# Nanobody replacements at the surface of a CARD domain-containing protein

The target was a CARD domain-containing protein from Pseudocrenilabrinae.

Target sequence: FAGASVAKNHFVDERRSKLIQRVSNITPILDDLLQKDFIDEEVYADIRAHKTSQEKMRNLLSHIVKDGDTSKEAFYQVLRKHQKMLIENLIQNSTK

Starting nanobody, numbered sequentially along the chain: EVQLVESGGGLVQAGGSLRLSCVASGIEELSEDMAWYRQPPGNERDWVATIVGDFLMYADSVKGRFTVSRDNAKNTLYLQMNSLEPEDTATYYCWDHDRLIWGQGTLVTVSS

Backbone model:
């Protein structure tokens, strides 16, 4: 990692598909993001209106990615808090 | 007790370089998830860079100029800062996400 301008993408980007597939209890994550002002009430309500965890996660990721790298890092920290074992597994590139 | 101590800050002219160090004591090895944050004067603490496993992640404002790295034998996290700008002036903090501890901070002042 020689300080190149393009080393690796953010964890949230690199693991997008597995986050969508594997994160099932999204409500505590949404609550925490709302409390920290990373999403607003309208986004919170919109995400919760979706029927499946997969659709909820897709829509959440769409909002997070648009807001830039600070939002991605905040989301990563919230994921670590609520989904610790899953996130540790995905950091080590373990298979499902 | 586990402690993180930053060093390497100081006054530097725009275009210059600094390398910050964060030494961890009271532990046998650095956490997998380590980060740098900075707090500009009168502002909130902003994320700068994260190293976690094989992932290196940077805020857009520092990509291509800053490099995070670690030396596990020395329990030390580094931030190499090149092409410094006055907007990089801040107190820089080391963050251990696994242990939820902050360092004390080291001040970087970039003058024009």
């Amino acid at each position: 990692f020689a300080g190149a301008s393009v080393a690796k993408n953010h964890f949230v980007d690199e693991r997008r598909s597995k986050l969508i597939q594997r994160v099932s209890n999204i409500t505590p994550i949404l609550d925490d993001l709302l409390q920290k002002d990373f999403i607003d009430e309208e986004v919170y309500a919109d995400i919760r209106a979706h029927k499946t965890s997969q659709e909820k996660m897709r829509n959440l990721l769409s909002h997070i990615v648009k807001d830039g790298d600070t939002s991605k890092e905040a989301f990563y920290q919230v994921l670590r808090k609520h989904q610790k074992m899953l996130i540790e597994n995905l950091i080590q590139n373990s298979t499902k | 007790e586990v402690q993180l101590v930053e060093s390497g800050g100081g006054l530097v002219q725009a275009g210059g370089s600094l390398r910050l160090s964060c030494v961890a004591s009271g532990i046998e090895e650095l956490s997998e998830d380590m980060a740098w944050y900075r707090q500009p004067p009168g502002n909130e603490r902003d994320w700068v860079a994260t190293i976690v496993g094989d992932f290196l992640m940077y805020a857009d404002s520092v990509k291509g100029r800053f490099t995070v790295s670690r030396d596990n034998a020395k329990n030390t996290l580094y931030l190499q800062m090149n092409s410094l700008e006055p907007e990089d002036t801040a107190t820089y903090y080391c963050w251990d996400h696994d242990r939820l501890i902050w360092g004390q901070g080291t001040l970087v002042t970039v003058s024009s």

All structures and effects on binding described here came from computational prediction, not from laboratory measurement.

## 1. F55T and H97D

The first mutant combined F55T with H97D, and predicted binding worsened. In the starting binder, F55 in CDR2 lay against target F11, E14 and R15, while H97 in CDR3 rested on target Q77 and R80. The mutant could not be placed reliably. Losing the aromatic ring at 55 was a plausible cost, though its effect could not be separated from that of H97D.

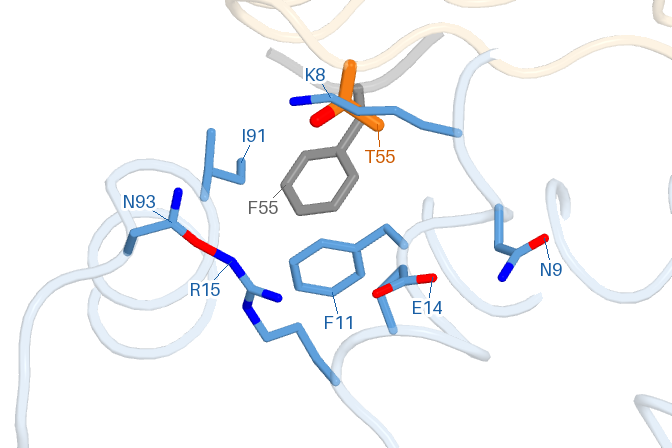
F55T overlaid on the earlier pose, with the old side chain gray, the new one orange and target residues, including F11, E14 and R15, blue. Only one of the repeated predictions is pictured each time, with dashes for its possible hydrogen bonds; the text goes by what most predictions agree on, which may be fewer bonds.

## 2. V52K and D54P

With V52K and D54P in CDR2, the binder was predicted to bind more weakly than the incumbent, still the starting design. V52 had made a hydrophobic contact with target I91, and D54 had grazed target K8. No dependable pose emerged. Lysine may have suited the nonpolar contact poorly, or proline may have distorted the loop.

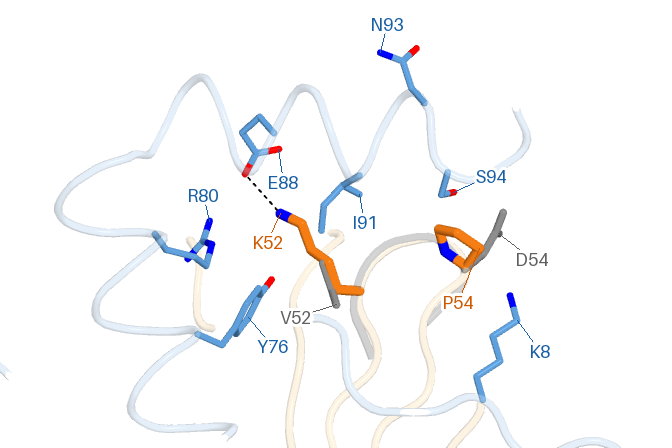
V52K and D54P near target K8, I91 and S94.

## 3. T50K

Relative to the incumbent, T50K weakened the modelled association. This CDR2 threonine had formed a hydrogen bond to target E73. Lysine might seem a natural partner for glutamate, but the mutant's placement was uncertain, suggesting that a short hydroxyl-bearing side chain fitted better than a long, charged one.

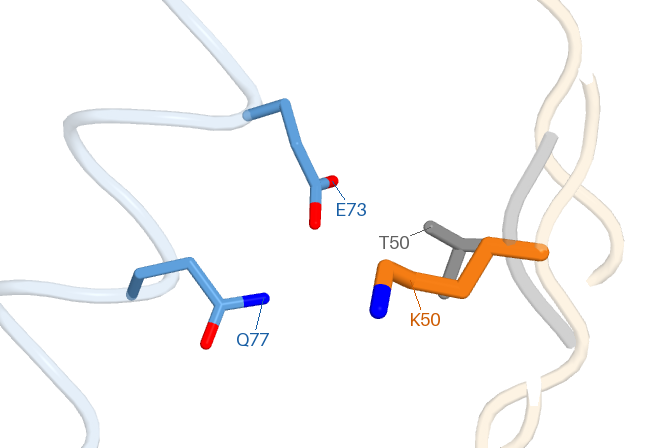
T50K beside target E73 and Q77.

## 4. D33R and L56M

The pair D33R and L56M reduced predicted affinity. D33 in CDR1 had hydrogen-bonded to target Y76 and formed a salt bridge with target R80, whereas L56 in CDR2 only brushed target K8. Arginine near R80 could have caused repulsion or crowding, but there was no trustworthy structure to check.

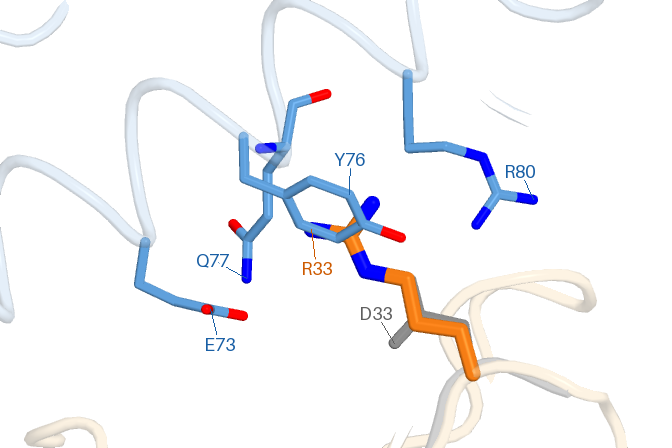
D33R overlaid on the earlier pose, near target Y76 and R80.

## 5. M57I

In terms of predicted binding, M57I was a step backward from the incumbent. The CDR2 methionine had nestled against target H10 and F11, and the mutant had no clear binding geometry. Isoleucine is also hydrophobic, so the problem may have been shape: it branches near the backbone and lacks methionine's flexible reach.

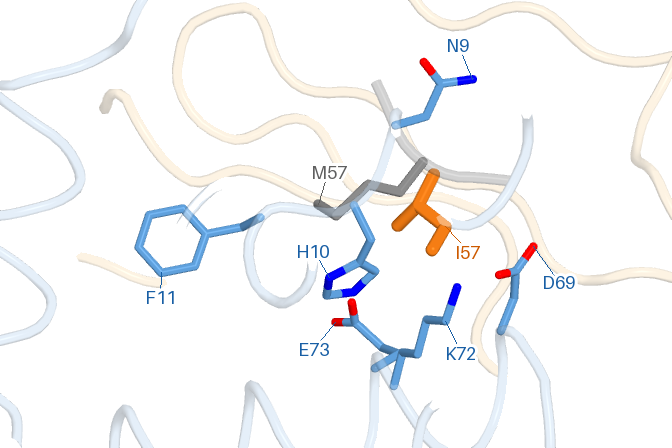
M57I beside target H10 and F11.

## 6. T50D and L56V

The bottom line on T50D with L56V was poorer computed binding. These CDR2 replacements left the complex poorly defined. L56 had little contact to lose, so suspicion fell on the aspartate, which put a negative charge where threonine had bonded to the acidic target E73.

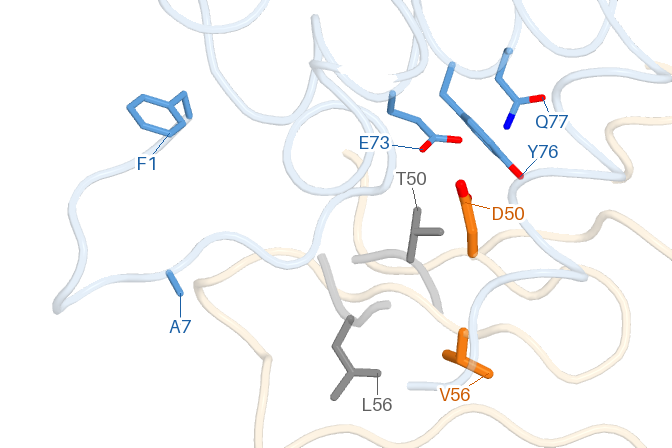
T50D and L56V with target A7, E73 and Y76.

## 7. F55Y and R99N

Next came F55Y with R99N, and predicted binding improved greatly. Where F55 had contacted target F11, E14 and R15, Y55 lay against target K8, F11, I91 and S94. The whole binder shifted. Its framework residue W47 gained contact with target H10 and a backbone hydrogen bond to target T70. Binder A59 met target D69, while binder K63 lost its salt bridge to that residue.

Tyrosine keeps the ring and adds a hydroxyl, which may have suited this partly polar patch. Position 99 in CDR3 made no consistent contact before or after, but an indirect contribution could not be excluded. Both replacements were carried forward in the new incumbent.

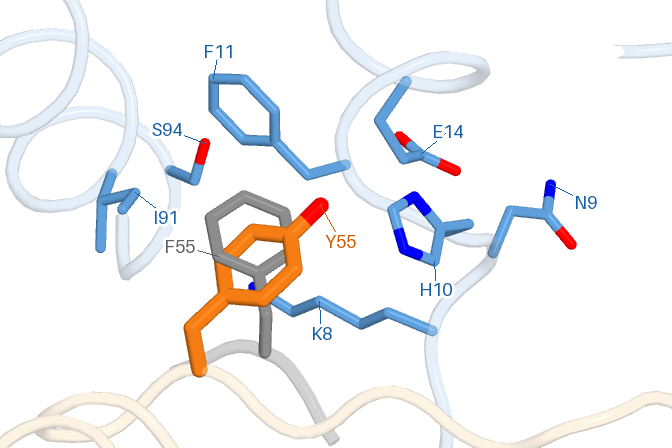
F55Y among target K8, F11, I91 and S94.

## 8. D54H

The D54H mutant was predicted to bind far more weakly than the incumbent. Aspartate had only skimmed target A4 and T95, and histidine likewise skimmed target E14, S94 and T95, so local contacts explained little. The pose shifted, however, undoing the contacts that binder W47 and A59 had just gained and restoring the bridge from binder K63 to target D69. That rearrangement may have been the cost.

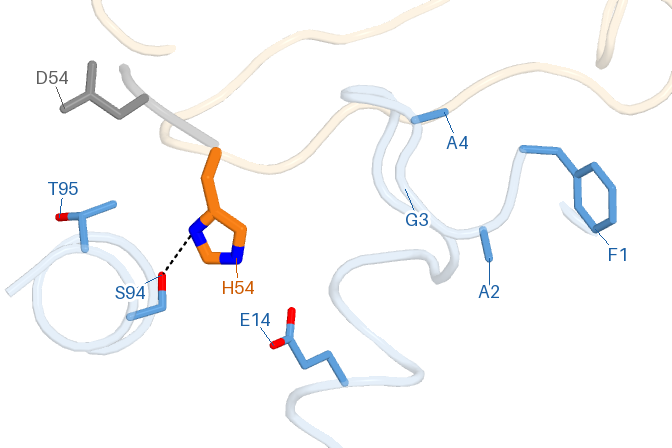
D54H near target A4, E14, S94 and T95.

## 9. D33S and T50E

Together, D33S and T50E greatly weakened the modelled association. In the incumbent, D33 engaged target Y76 and R80, and T50 bonded to target E73. The mutant found no convincing placement. Glutamate facing E73 could have been repelled, although this pair alone could not show what the serine did.

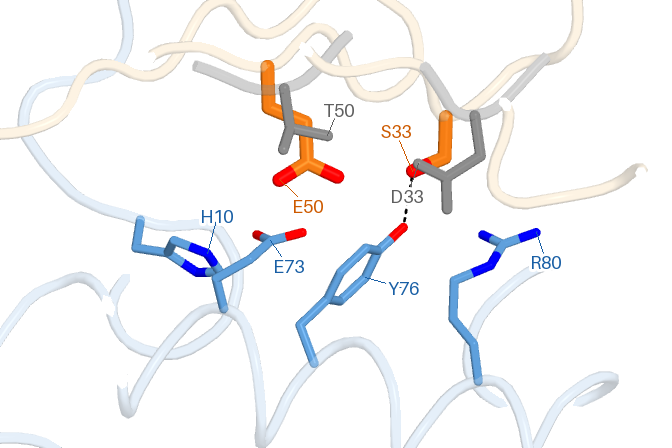
D33S and T50E with target E73, Y76 and R80.

## 10. Y55T and Y58R

Combining Y55T and Y58R sharply reduced predicted affinity. Both removed aromatic rings from CDR2: Y55 had covered the patch around target F11 and I91, and Y58 had leaned on target A7. Lost packing was a reasonable explanation, but the mutant's own contacts were too uncertain to read.

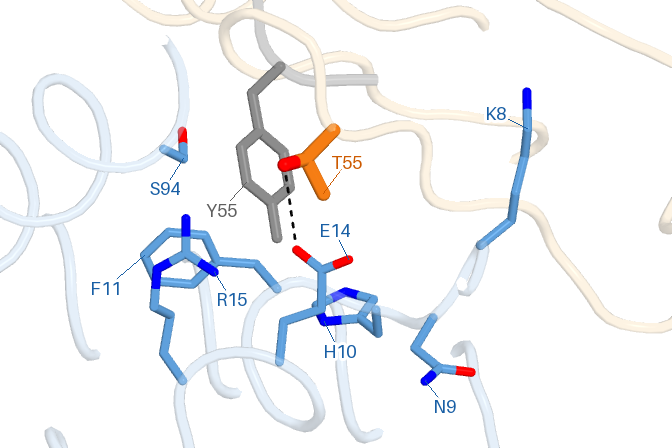
Y55T near target K8, F11 and S94.

## 11. T50H and M57Q

For computed binding, T50H with M57Q was a large step backward. T50 had bonded to target E73, and M57 had lain against target H10, F11 and Y76. No reliable complex was obtained. Histidine may have been too bulky at 50, or glutamine too polar for the rings around 57.

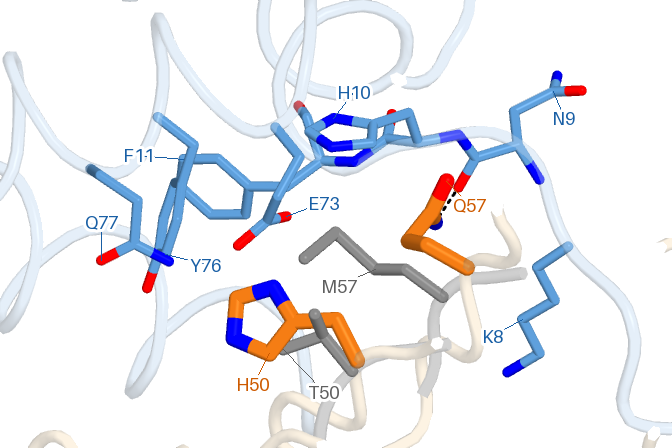
T50H and M57Q with target H10, F11, E73 and Y76.

## 12. D54R

The verdict on D54R was essentially unchanged predicted binding, so the incumbent stayed. Unlike the aspartate, arginine engaged the target extensively: it contacted S5, A7 and S94, formed a salt bridge with E14, and made hydrogen bonds to S94 and, backbone to backbone, A7. Meanwhile, binder W47 lost its contact with target H10 and its bond to T70, and binder M57 left target Y76. The gains and losses may have cancelled.

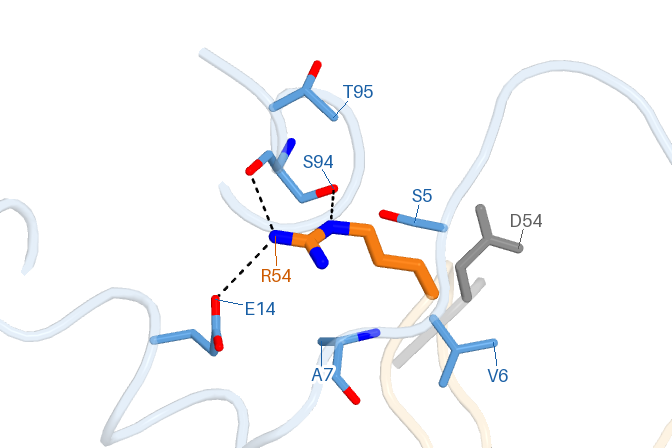
D54R near target S5, A7, E14 and S94, with the old binder overlaid on the new pose.

## 13. Y55W

Here the replacement was Y55W, and predicted binding worsened. Tryptophan kept contact with target F11 and S94 but exchanged K8 and I91 for E14 and R15, which the original phenylalanine had also touched. The larger ring system apparently could not sit as tyrosine did, so aromatic character alone seemed insufficient.

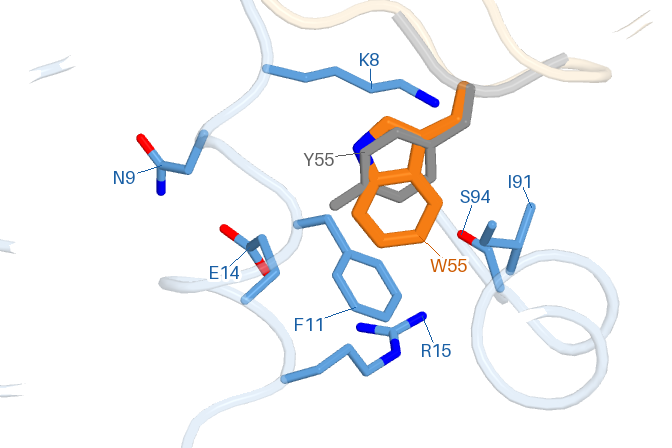
Y55W among target F11, E14, R15 and S94.

## 14. D33R and D54P

Carrying D33R and D54P, the binder was expected to bind far more weakly than the incumbent. D33 had engaged target Y76 and R80, while D54 sat at the fringe of the interface. The new arrangement was unresolved. Repulsion from R80 and a strained CDR2 were again possible, but neither replacement was ever tested alone.

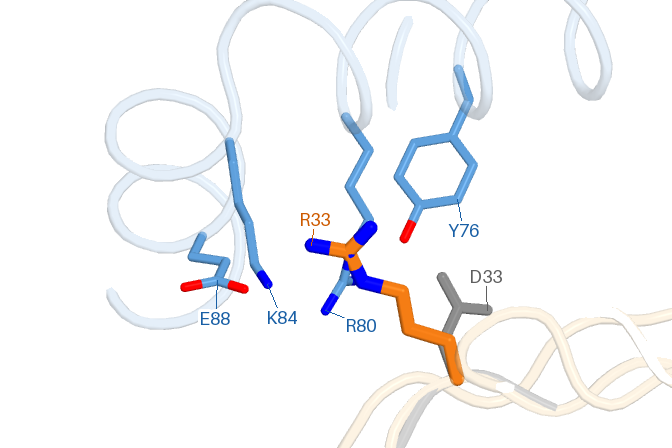
D33R overlaid on the earlier pose, with target Y76, R80 and K84.

## 15. Y55A and A59Y

Against the incumbent, Y55A with A59Y greatly weakened the predicted association. Alanine at 55 removed the ring that had met target K8, F11, I91 and S94, while tyrosine at 59 added bulk where CDR2 approached target D69. Either a gap or a clash could have mattered, and no credible pose distinguished them.

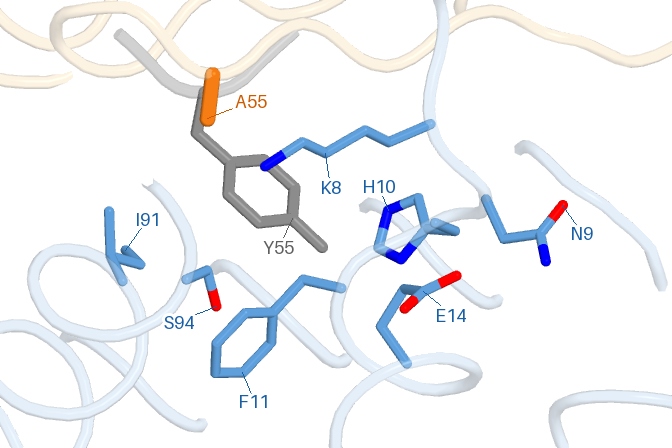
Y55A overlaid on the earlier pose, near target K8, F11, I91 and S94.

## 16. H97T

On its own, H97T enhanced predicted affinity. Histidine had rested on target Q77 and R80, and threonine kept only Q77. Nearby in CDR3, however, binder W95 gained both packing and a hydrogen bond with Q77. The smaller side chain may have let that tryptophan settle against the target helix. H97T joined the incumbent.

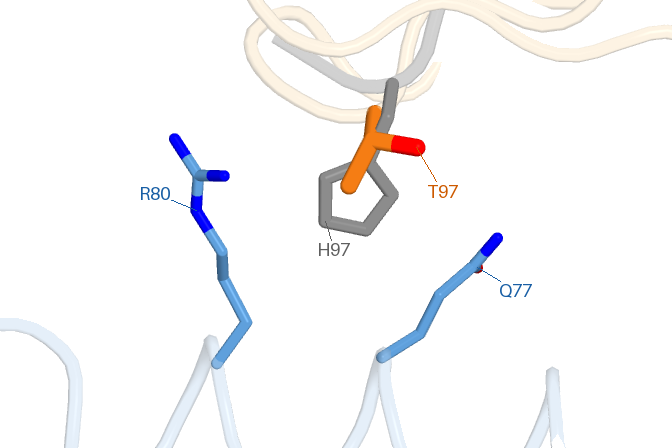
H97T beside target Q77 and R80.

## 17. E32D and D33S

In modelled binding, E32D with D33S was an improvement over the incumbent. In CDR1, position 32 went from no consistent contact to a glancing one with target R80. S33 gave up the salt bridge to R80 but still touched it and kept the hydrogen bond to target Y76. Elsewhere, binder W47 gained a hydrogen bond to target E73, and binder D98 a salt bridge to target K84.

A charge at 33 was thus dispensable in this setting, hinting that T50E had been the greater liability in mutant 9. Both replacements were kept, with their separate contributions unknown.

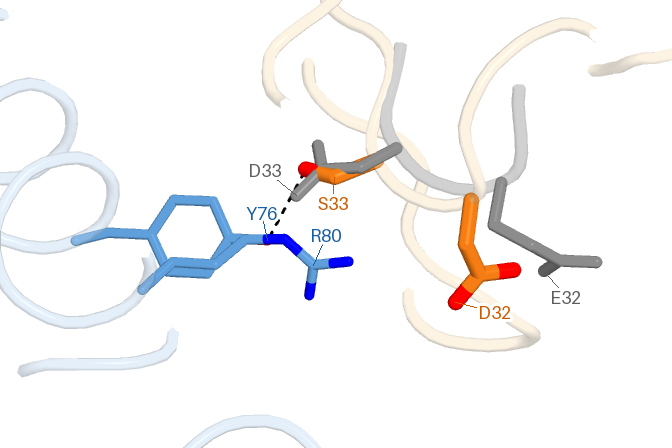
E32D and D33S near target Y76 and R80.

## 18. D98N

The result for D98N was much poorer predicted binding. The CDR3 aspartate had formed salt bridges with target R80 and K84, whereas asparagine scarcely reached R80. Binder D32 picked up a bridge to R80, but S33 lost its contacts with target Y76 and R80, and W47 its hydrogen bond to target E73. Because asparagine is nearly the same size as aspartate, the missing charge was the likely cause.

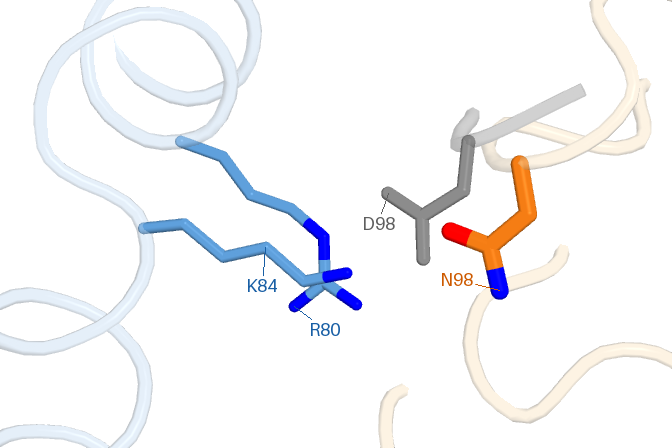
D98N beside target R80 and K84.

## What this target wants from a binder

The best design was mutant 17, which carried E32D, D33S, F55Y, H97T and R99N. It had a confidently modelled interface and was predicted to bind far better than the start.

Final sequence: EVQLVESGGGLVQAGGSLRLSCVASGIEELSDSMAWYRQPPGNERDWVATIVGDYLMYADSVKGRFTVSRDNAKNTLYLQMNSLEPEDTATYYCWDTDNLIWGQGTLVTVSS

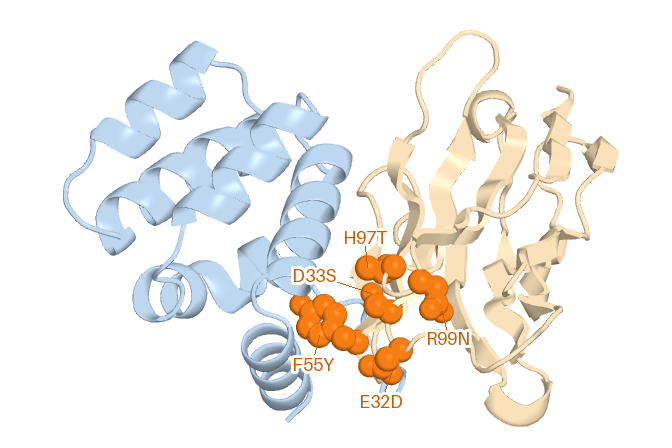
The final complex, with the target pale blue, the binder pale orange and side chains that differ from the start as orange spheres.

In CDR2, the predictions favored tyrosine at 55, lying against target F11 and I91 and hydrogen-bonding to the backbone of target N9. They also favored flexible methionine at 57 against target H10, F11 and Y76, and short, polar threonine at 50 facing target E73. Binder V52 kept its hydrophobic contact with target I91, and framework W47, never varied, spanned target H10, D69, T70 and E73.

Along the target's helical stretch from Y76 to K84, the preferred binder had a small hydrogen-bonding residue at 33 (serine, paired with D32), compact threonine at 97 alongside W95 on target Q77, and a negative charge at 98 for target R80 and K84.

The predictions argued most directly against lysine at 50, histidine at 54, tryptophan at 55, isoleucine at 57 and neutral asparagine at 98. Paired replacements also cast doubt on acidic or bulky residues at 50, small ones at 55, arginine at 33 and proline at 54. Added local contacts were not enough by themselves: each predicted improvement also brought new contacts from binder residues that had not been changed.